Biochemist: How does a binder cover a helical surface where greasy side chains lie beside acidic ones and exposed backbone? Here a 71-residue minibinder faces a DUF4142 domain-containing protein from Streptomyces.

The target is: MREDAEILGVDIPNDAAEEQQQWVRDLENAQGEEFDKLFANVLRASHGKIFATIGEVRAATQNDLIRRHARQANQTVLDHMEVLEDTGLVDASTFQEVEKDVTPK

The starting binder is: MPPSDRERVEKYAALLDIAAENPFWDSNIRIPLRRARERFPNPAEVLRELIRRLNNPEGRRLAREILAEIQ

A model of the two together, with the target as the first chain:
Amino acid sequence: MREDAEILGVDIPNDAAEEQQQWVRDLENAQGEEFDKLFANVLRASHGKIFATIGEVRAATQNDLIRRHARQANQTVLDHMEVLEDTGLVDASTFQEVEKDVTPK
Amino acid sequence: MPPSDRERVEKYAALLDIAAENPFWDSNIRIPLRRARERFPNPAEVLRELIRRLNNPEGRRLAREILAEIQ
Repeated sequence: MREDAEILGVDIPNDAAEEQQQWVRDLENAQGEEFDKLFANVLRASHGKIFATIGEVRAATQNDLIRRHARQANQTVLDHMEVLEDTGLVDASTFQEVEKDVTPK
Repeated sequence: MPPSDRERVEKYAALLDIAAENPFWDSNIRIPLRRARERFPNPAEVLRELIRRLNNPEGRRLAREILAEIQ
């Protein structure tokens, strides 16, 4: 959520992320059932990135209040990802991109 | 509406509410709302159902605007 990201001091890569801007353009061009699938996949991928970023904040902070907020924020993100996954519209390539983003060097 | 279309509308409403809470998408939800007109055979009926199901006030407001455009 935007509010949770602000509390946690997490930068949401709004408009700055070339990848997200490409997703918007792709959705504007997609039609029919391909739009539905692309929409669900883009939402799932963005939630995966938010989840990973919040996890990094939680792991790096010594502030107990921030850790509690990060846990609550990620619970909401997980709930949304489950709803998206339950649509049946999310494909395996979306999961692979998320795994790359959260895999440490 | 047919039960299969109702299920599709339920899924679509869930996606819209999630998008409305997503900071990357909350300013762009007009795009998927307008696409409901192309996605379903009875767009006025679908938009009325979305108005009933959506939790986000801006999503409901936009859905009403689009419904007024087709009536």

Structural biologist: It has to bury hydrocarbon while giving polar groups partners. Binder helix 1 lies against target Phe39, Leu43 and Leu84, the following loop presents Phe24 and Trp25, and helix 2 reaches target Glu28, Phe35 and Asp36. All structures and binding changes here are computed, not measured.

Biochemist: Sort the binder mutant p.Phe24Ala/p.Arg35Leu/p.Arg39Ile into one of three bins: stronger, weaker or unchanged.

Structural biologist: Far weaker, by prediction. In the starting binder, Phe24 rests against target Ile12, Pro13, Gln20 and Ile50. Both helix 2 arginines hydrogen-bond to target backbone, and Arg39 pairs with target Asp36. The replacements remove the ring and those side-chain donors, and no reliable pose emerges. Their separate effects are unknown.

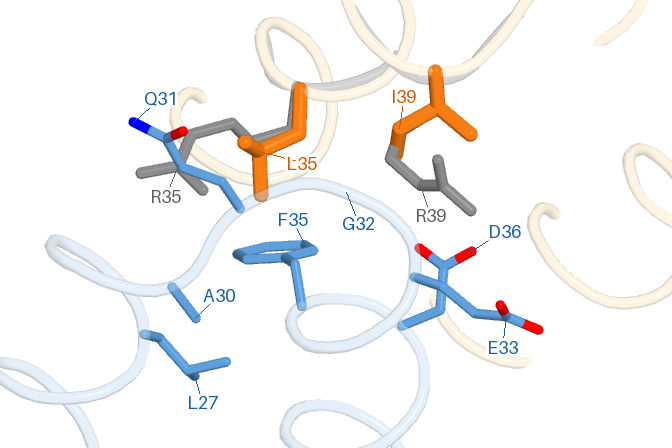
Binder p.Arg35Leu/p.Arg39Ile is overlaid on the starting pose, with old side chains gray, new ones orange, and target residues including Gly32, Phe35 and Asp36 blue. Throughout, dashed lines are the polar contacts of just the one model drawn; the description keeps to bonds found in a majority of the models.

Biochemist: Suppose someone swaps in p.Ala19Glu/p.Ile31Ala/p.Arg35Glu. Is that an upgrade?

Structural biologist: No, a large predicted downgrade, with no convincing placement. Binder Ala19 in helix 1 faces target Phe39 and Leu43, an awkward setting for a charge. Binder Ile31 and Arg35 both touch target Glu28, so trimming one and reversing the other's charge may cost packing and add repulsion.

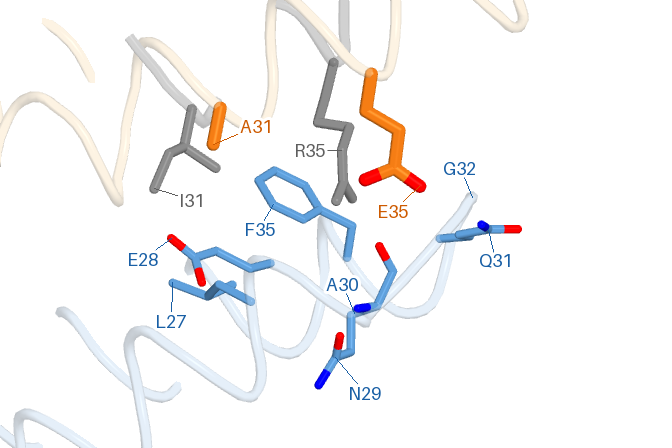
Binder p.Ile31Ala/p.Arg35Glu is overlaid on the starting pose near target Leu27, Glu28 and Phe35.

Biochemist: Does p.Leu15Lys/p.Arg35Gly help or hurt?

Structural biologist: It hurts predicted binding badly, leaving the pose uncertain. Binder Leu15 in helix 1 sits against target Phe39, Ala40 and Leu43, where lysine would probably bury a charge. Glycine at binder position 35 has no side chain to reach the target backbone and may also loosen helix 2.

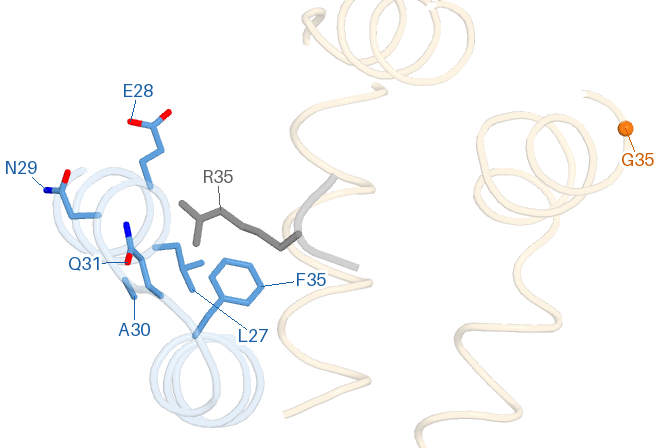
Binder p.Arg35Gly is overlaid on the starting pose beside target Leu27, Glu28, Ala30 and Phe35.

Biochemist: Which bin takes p.Tyr12Phe/p.Pro23Tyr/p.Arg39His: stronger, weaker or unchanged?

Structural biologist: Essentially unchanged, as computed. In helix 1, binder Phe12 keeps tyrosine's contact with target Phe35 and adds Phe39. Binder Tyr23 gives up the loop proline's hold on target Met1, Arg2 and Ile12. Binder His39 still bonds to target Gly32 backbone but loses the salt bridge to Asp36, which binder Arg8 takes up. Gains and losses may cancel, and the start remains the parent sequence.

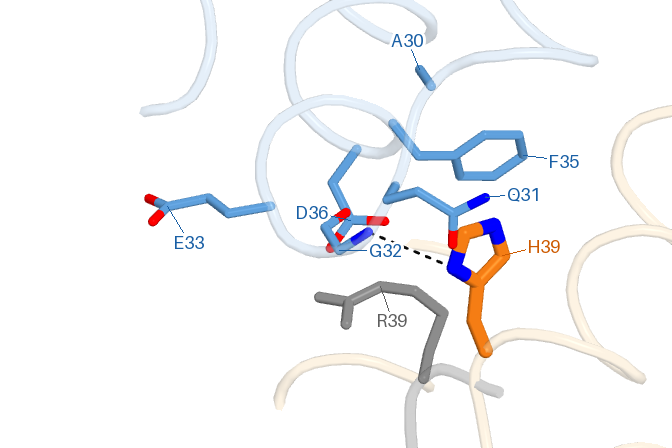
Binder p.Arg39His is shown with target Gln31, Gly32, Phe35 and Asp36.

Biochemist: Would p.Asn28Ile/p.Glu58Arg be an upgrade?

Structural biologist: Yes, a predicted upgrade, and this becomes the parent sequence. In the binder loop, Asn28 only grazes target Val24, whereas Ile28 settles against target Gln20 and Phe39. Binder position 58, in helix 4, makes no lasting contact with either side chain. Added hydrophobic packing is a plausible explanation, although neither substitution appears alone.

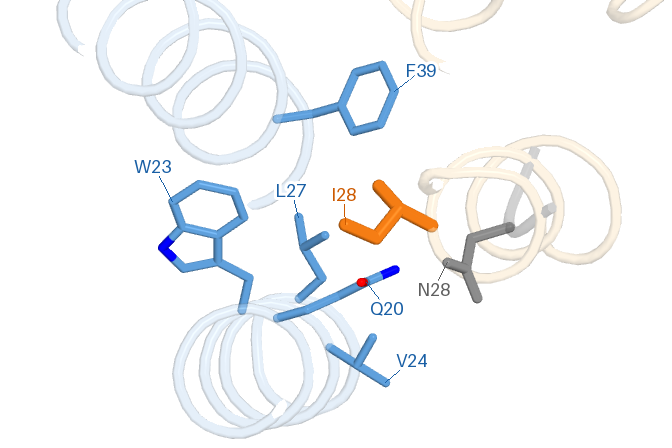
Binder p.Asn28Ile is shown among target Gln20, Trp23, Val24, Leu27 and Phe39.

Biochemist: Say whether p.Tyr12Leu/p.Ile18Glu/p.Ile28Asn helps or hurts.

Structural biologist: It hurts greatly in the prediction, and no dependable complex results. In the parent sequence, Tyr12 lies against target Phe35 and Phe39 and hydrogen-bonds to Asp36, while binder Ile18, also in helix 1, meets target His80, Val83 and Leu84. The mutant removes the ring, brings charge to a largely nonpolar patch and undoes the loop isoleucine. Each could contribute.

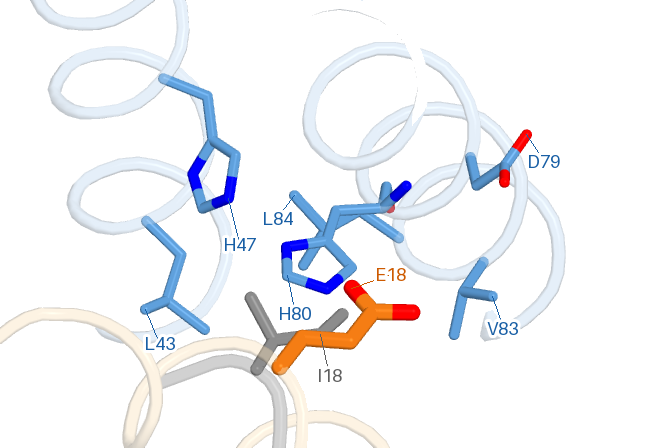
Binder p.Ile18Glu is overlaid on the parent pose near target His80, Val83 and Leu84.

Biochemist: Is p.Asn22Tyr stronger, weaker or no different?

Structural biologist: About the same in predicted binding, so it is not kept. Binder Asn22 in the loop just brushes target Ser46 and Ile50. Tyrosine reaches target His47 and Ile50 and hydrogen-bonds to the histidine. The contacts do not explain why this brings no benefit.

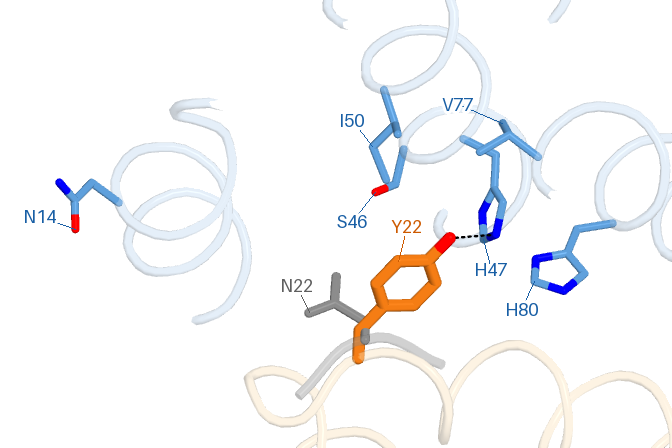
Binder p.Asn22Tyr is shown beside target Ser46, His47 and Ile50.

Biochemist: Suppose the loop carries p.Trp25Phe/p.Ile28Asp. An upgrade?

Structural biologist: No, a modelled downgrade. Binder Trp25 spans target Trp23, Val42, Leu43 and Ser46, while the smaller phenylalanine meets target Leu27, Phe39 and Val42. Binder Asp28 loses isoleucine's packing and finds no stable partner. The loop probably covers this greasy surface less well, though the blame cannot be divided.

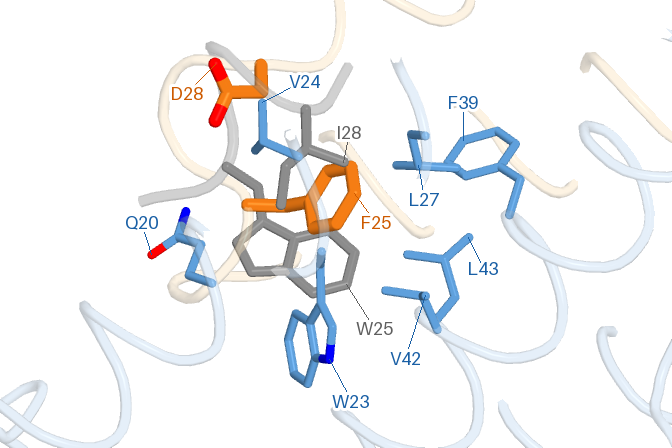
Binder p.Trp25Phe/p.Ile28Asp is shown with target Trp23, Leu27, Phe39, Val42 and Leu43.

Biochemist: Does p.Leu15Phe hurt or help?

Structural biologist: It hurts predicted binding. The ring keeps leucine's contacts with target Phe39, Ala40 and Leu43 and adds Leu84 and Leu89. However, binder Tyr12 loses target Phe39, binder Trp25 loses target Ser46, and binder Arg35 loses its bond to target Glu28 backbone. A rigid ring may fit here only by disturbing the rest of the interface.

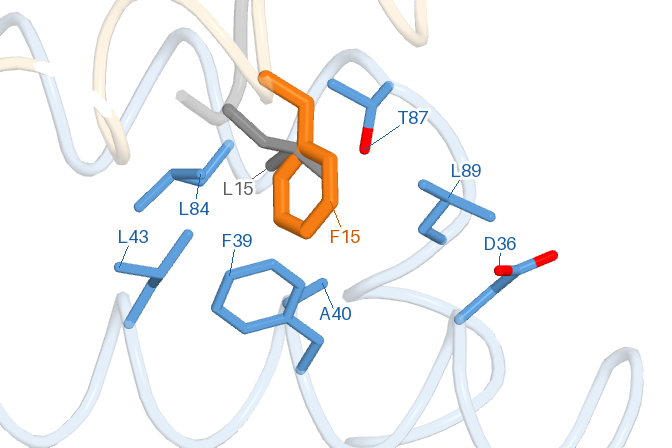
Binder p.Leu15Phe is shown among target Phe39, Ala40, Leu43, Leu84 and Leu89.

Biochemist: How would you bin p.Leu15Met/p.Ala19Tyr/p.Arg35Lys?

Structural biologist: Stronger, by prediction, and all three enter the parent sequence. Binder Met15 gives up target Leu43 but keeps Phe39 and Ala40 and reaches Leu84, Thr87 and Leu89, perhaps through its flexibility. Binder Tyr19 presses against target Phe39 and Leu43 and bonds to their backbone, where alanine hardly reaches. Binder Lys35 retains arginine's bonds to target Glu28 and Ala30 backbone, losing the one to Leu27. A joint gain does not show that each substitution helps.

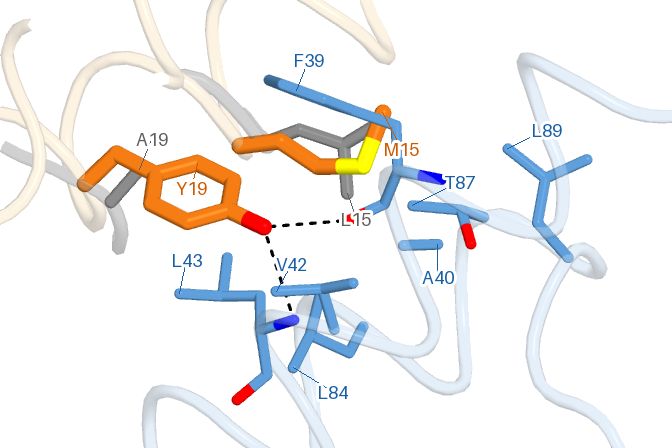
Binder p.Leu15Met/p.Ala19Tyr is shown with target Phe39, Leu43, Leu84, Thr87 and Leu89.

Biochemist: Would swapping in p.Tyr12Val be an upgrade?

Structural biologist: No, a steep predicted downgrade, without a trustworthy pose. Binder Tyr12 covers target Phe35, Asp36 and Phe39 and hydrogen-bonds to the aspartate. Valine is probably too short to span that surface. Since phenylalanine is tolerated in an earlier combination, the ring may matter more than the hydroxyl.

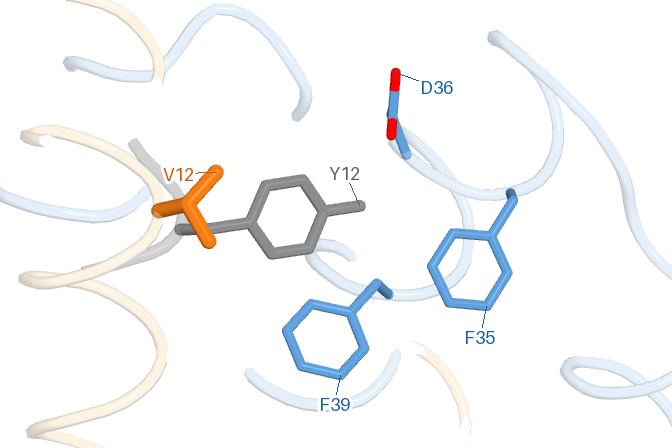
Binder p.Tyr12Val is overlaid on the parent pose beside target Phe35, Asp36 and Phe39.

Biochemist: Does p.Tyr12Phe/p.Met15Phe/p.Ile28Leu help or hurt?

Structural biologist: It hurts severely, as modelled, and the binder cannot be placed with confidence. Binder position 12 loses the hydroxyl available to target Asp36, position 15 trades a flexible chain for a ring, and position 28 changes its branching against target Trp23 and Phe39. Binder Phe15 is a suspect, being unfavorable alone against leucine, but this mutant isolates nothing.

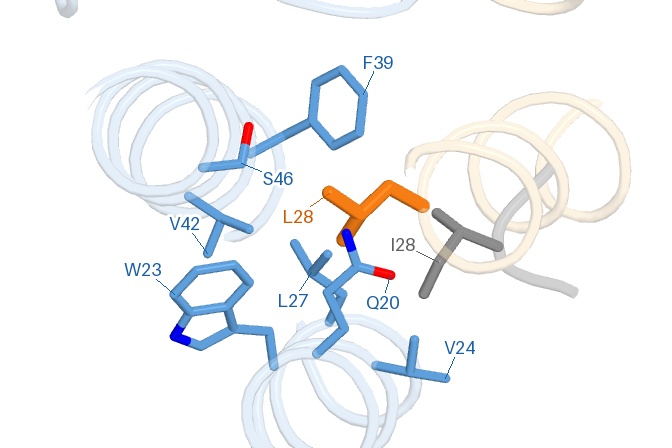
Binder p.Ile28Leu is shown near target Gln20, Trp23, Leu27 and Phe39.

Biochemist: Stronger, weaker or unchanged for p.Tyr19Trp/p.Arg39Pro?

Structural biologist: Much weaker, by prediction. Binder Trp19 touches target Phe39, Val42 and Leu43 but lacks tyrosine's backbone bonds, and binder Trp25 loses target Val42 and Ser46. Binder Pro39 abandons target Gly32 and Asp36 and may distort helix 2. Crowding and lost polar anchoring are both plausible.

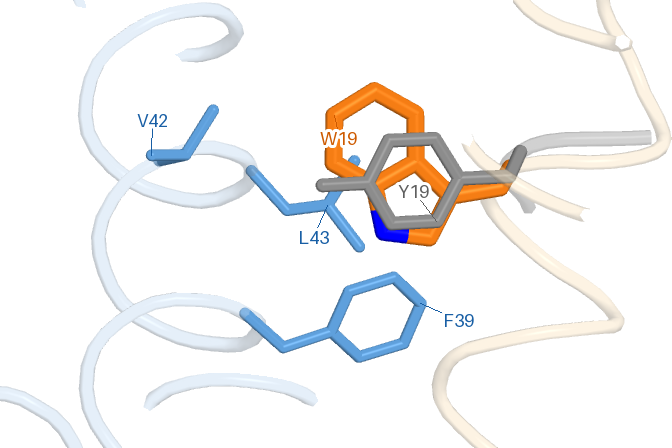
Binder p.Tyr19Trp is shown against target Phe39, Val42 and Leu43.

Biochemist: Suppose p.Ile28Leu comes alone. Is that an upgrade?

Structural biologist: No, more of a wash in predicted binding, so isoleucine stays. Leucine keeps target Gln20, Trp23, Val24 and Leu27 while losing Phe39. Either aliphatic shape seems acceptable, which suggests that leucine alone does not explain the large loss in the triple mutant containing it.

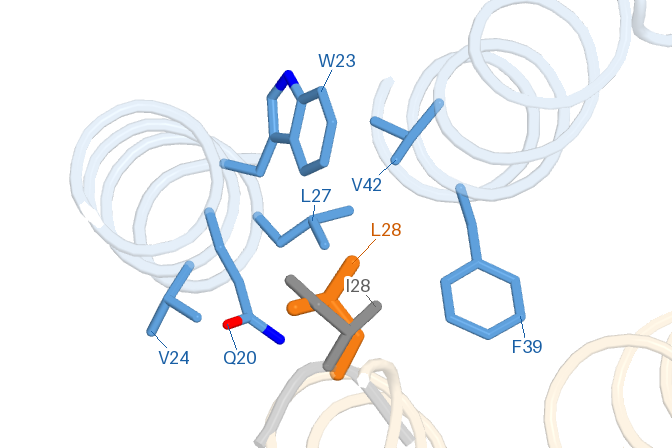
Binder p.Ile28Leu is shown among target Gln20, Trp23, Val24, Leu27 and Phe39.

Biochemist: Say whether p.Tyr19Ala hurts or helps.

Structural biologist: It helps predicted binding greatly, and alanine returns to the parent sequence. Tyrosine's packing and backbone bonds vanish, leaving only a glancing contact with target Leu43. Meanwhile, binder Trp25 regains target Leu43, binder Ile18 shifts from target Leu43 to Leu84, and binder Phe24 moves from target Gln20 to Trp23. A small residue may let its neighbors seat better. The earlier gain apparently comes despite the tyrosine.

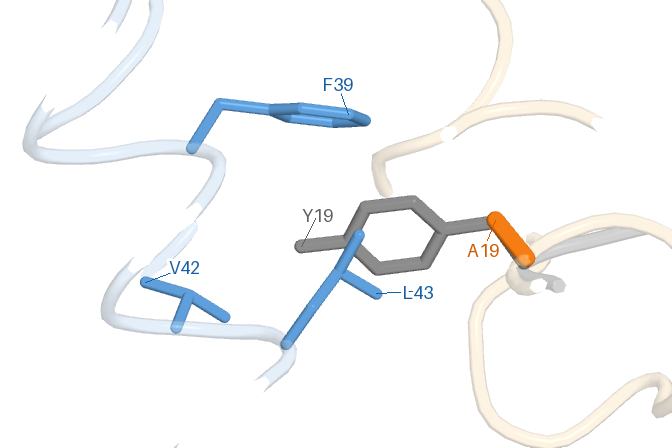
Binder p.Tyr19Ala is shown beside target Phe39, Val42 and Leu43.

Biochemist: Into which bin does p.Arg8Asn/p.Lys11Phe/p.Ala19Ser fall?

Structural biologist: Far weaker, as computed. Along binder helix 1, Asn8 loses arginine's salt bridge to target Asp36. Binder Phe11 lies against target Asp36, Thr87 and Leu89 but cannot replace lysine's bond to the Thr87 backbone. Binder Ser19, like alanine, makes scant contact, and binder Met15 loses target Ala40 and Leu89. The missing polar anchors may be responsible, but none is isolated.

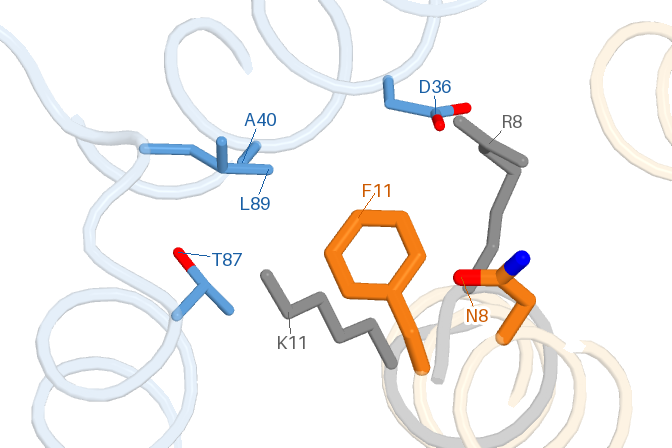
Binder p.Arg8Asn/p.Lys11Phe is shown with target Asp36, Ala40, Thr87 and Leu89.

Biochemist: Which sequence ranks highest overall?

Structural biologist: The one carrying p.Leu15Met/p.Asn28Ile/p.Arg35Lys/p.Glu58Arg relative to the start. It is predicted to bind far better than the start, with a confidently modelled interface.

Its sequence is: MPPSDRERVEKYAAMLDIAAENPFWDSIIRIPLRKARERFPNPAEVLRELIRRLNNPRGRRLAREILAEIQ

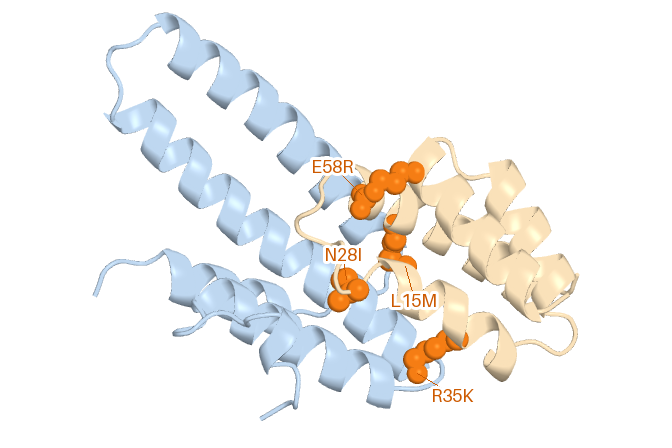
The whole complex shows the target in pale blue and the binder in pale orange, with side chains that differ from the start as orange spheres.

Biochemist: What does this target want from a binder?

Structural biologist: The predictions favor a hydrophobic center with carefully sized side chains. On the binder, that means an aromatic ring at 12 over target Phe35 and Phe39, a flexible nonpolar chain such as methionine at 15, isoleucine at 18 against target Val83 and Leu84, and a small alanine at 19. In the loop, they favor tryptophan at 25 near target Leu43 and Ser46, and isoleucine or leucine at 28 against target Trp23 and Leu27.

Around that center, they favor basic hydrogen-bond donors: binder Arg8 and Arg39 for target Asp36, binder Lys11 for target Thr87 backbone, and lysine or arginine at 35 for target Glu28 and Ala30 backbone. Support for these, and for binder positions 18 and 25, rests on contacts and combined substitutions.

They argue against charge facing the greasy patches, stripping the polar rim, a short side chain at binder position 12, and bulky rings at 15 or 19, even when those rings make extra contacts of their own.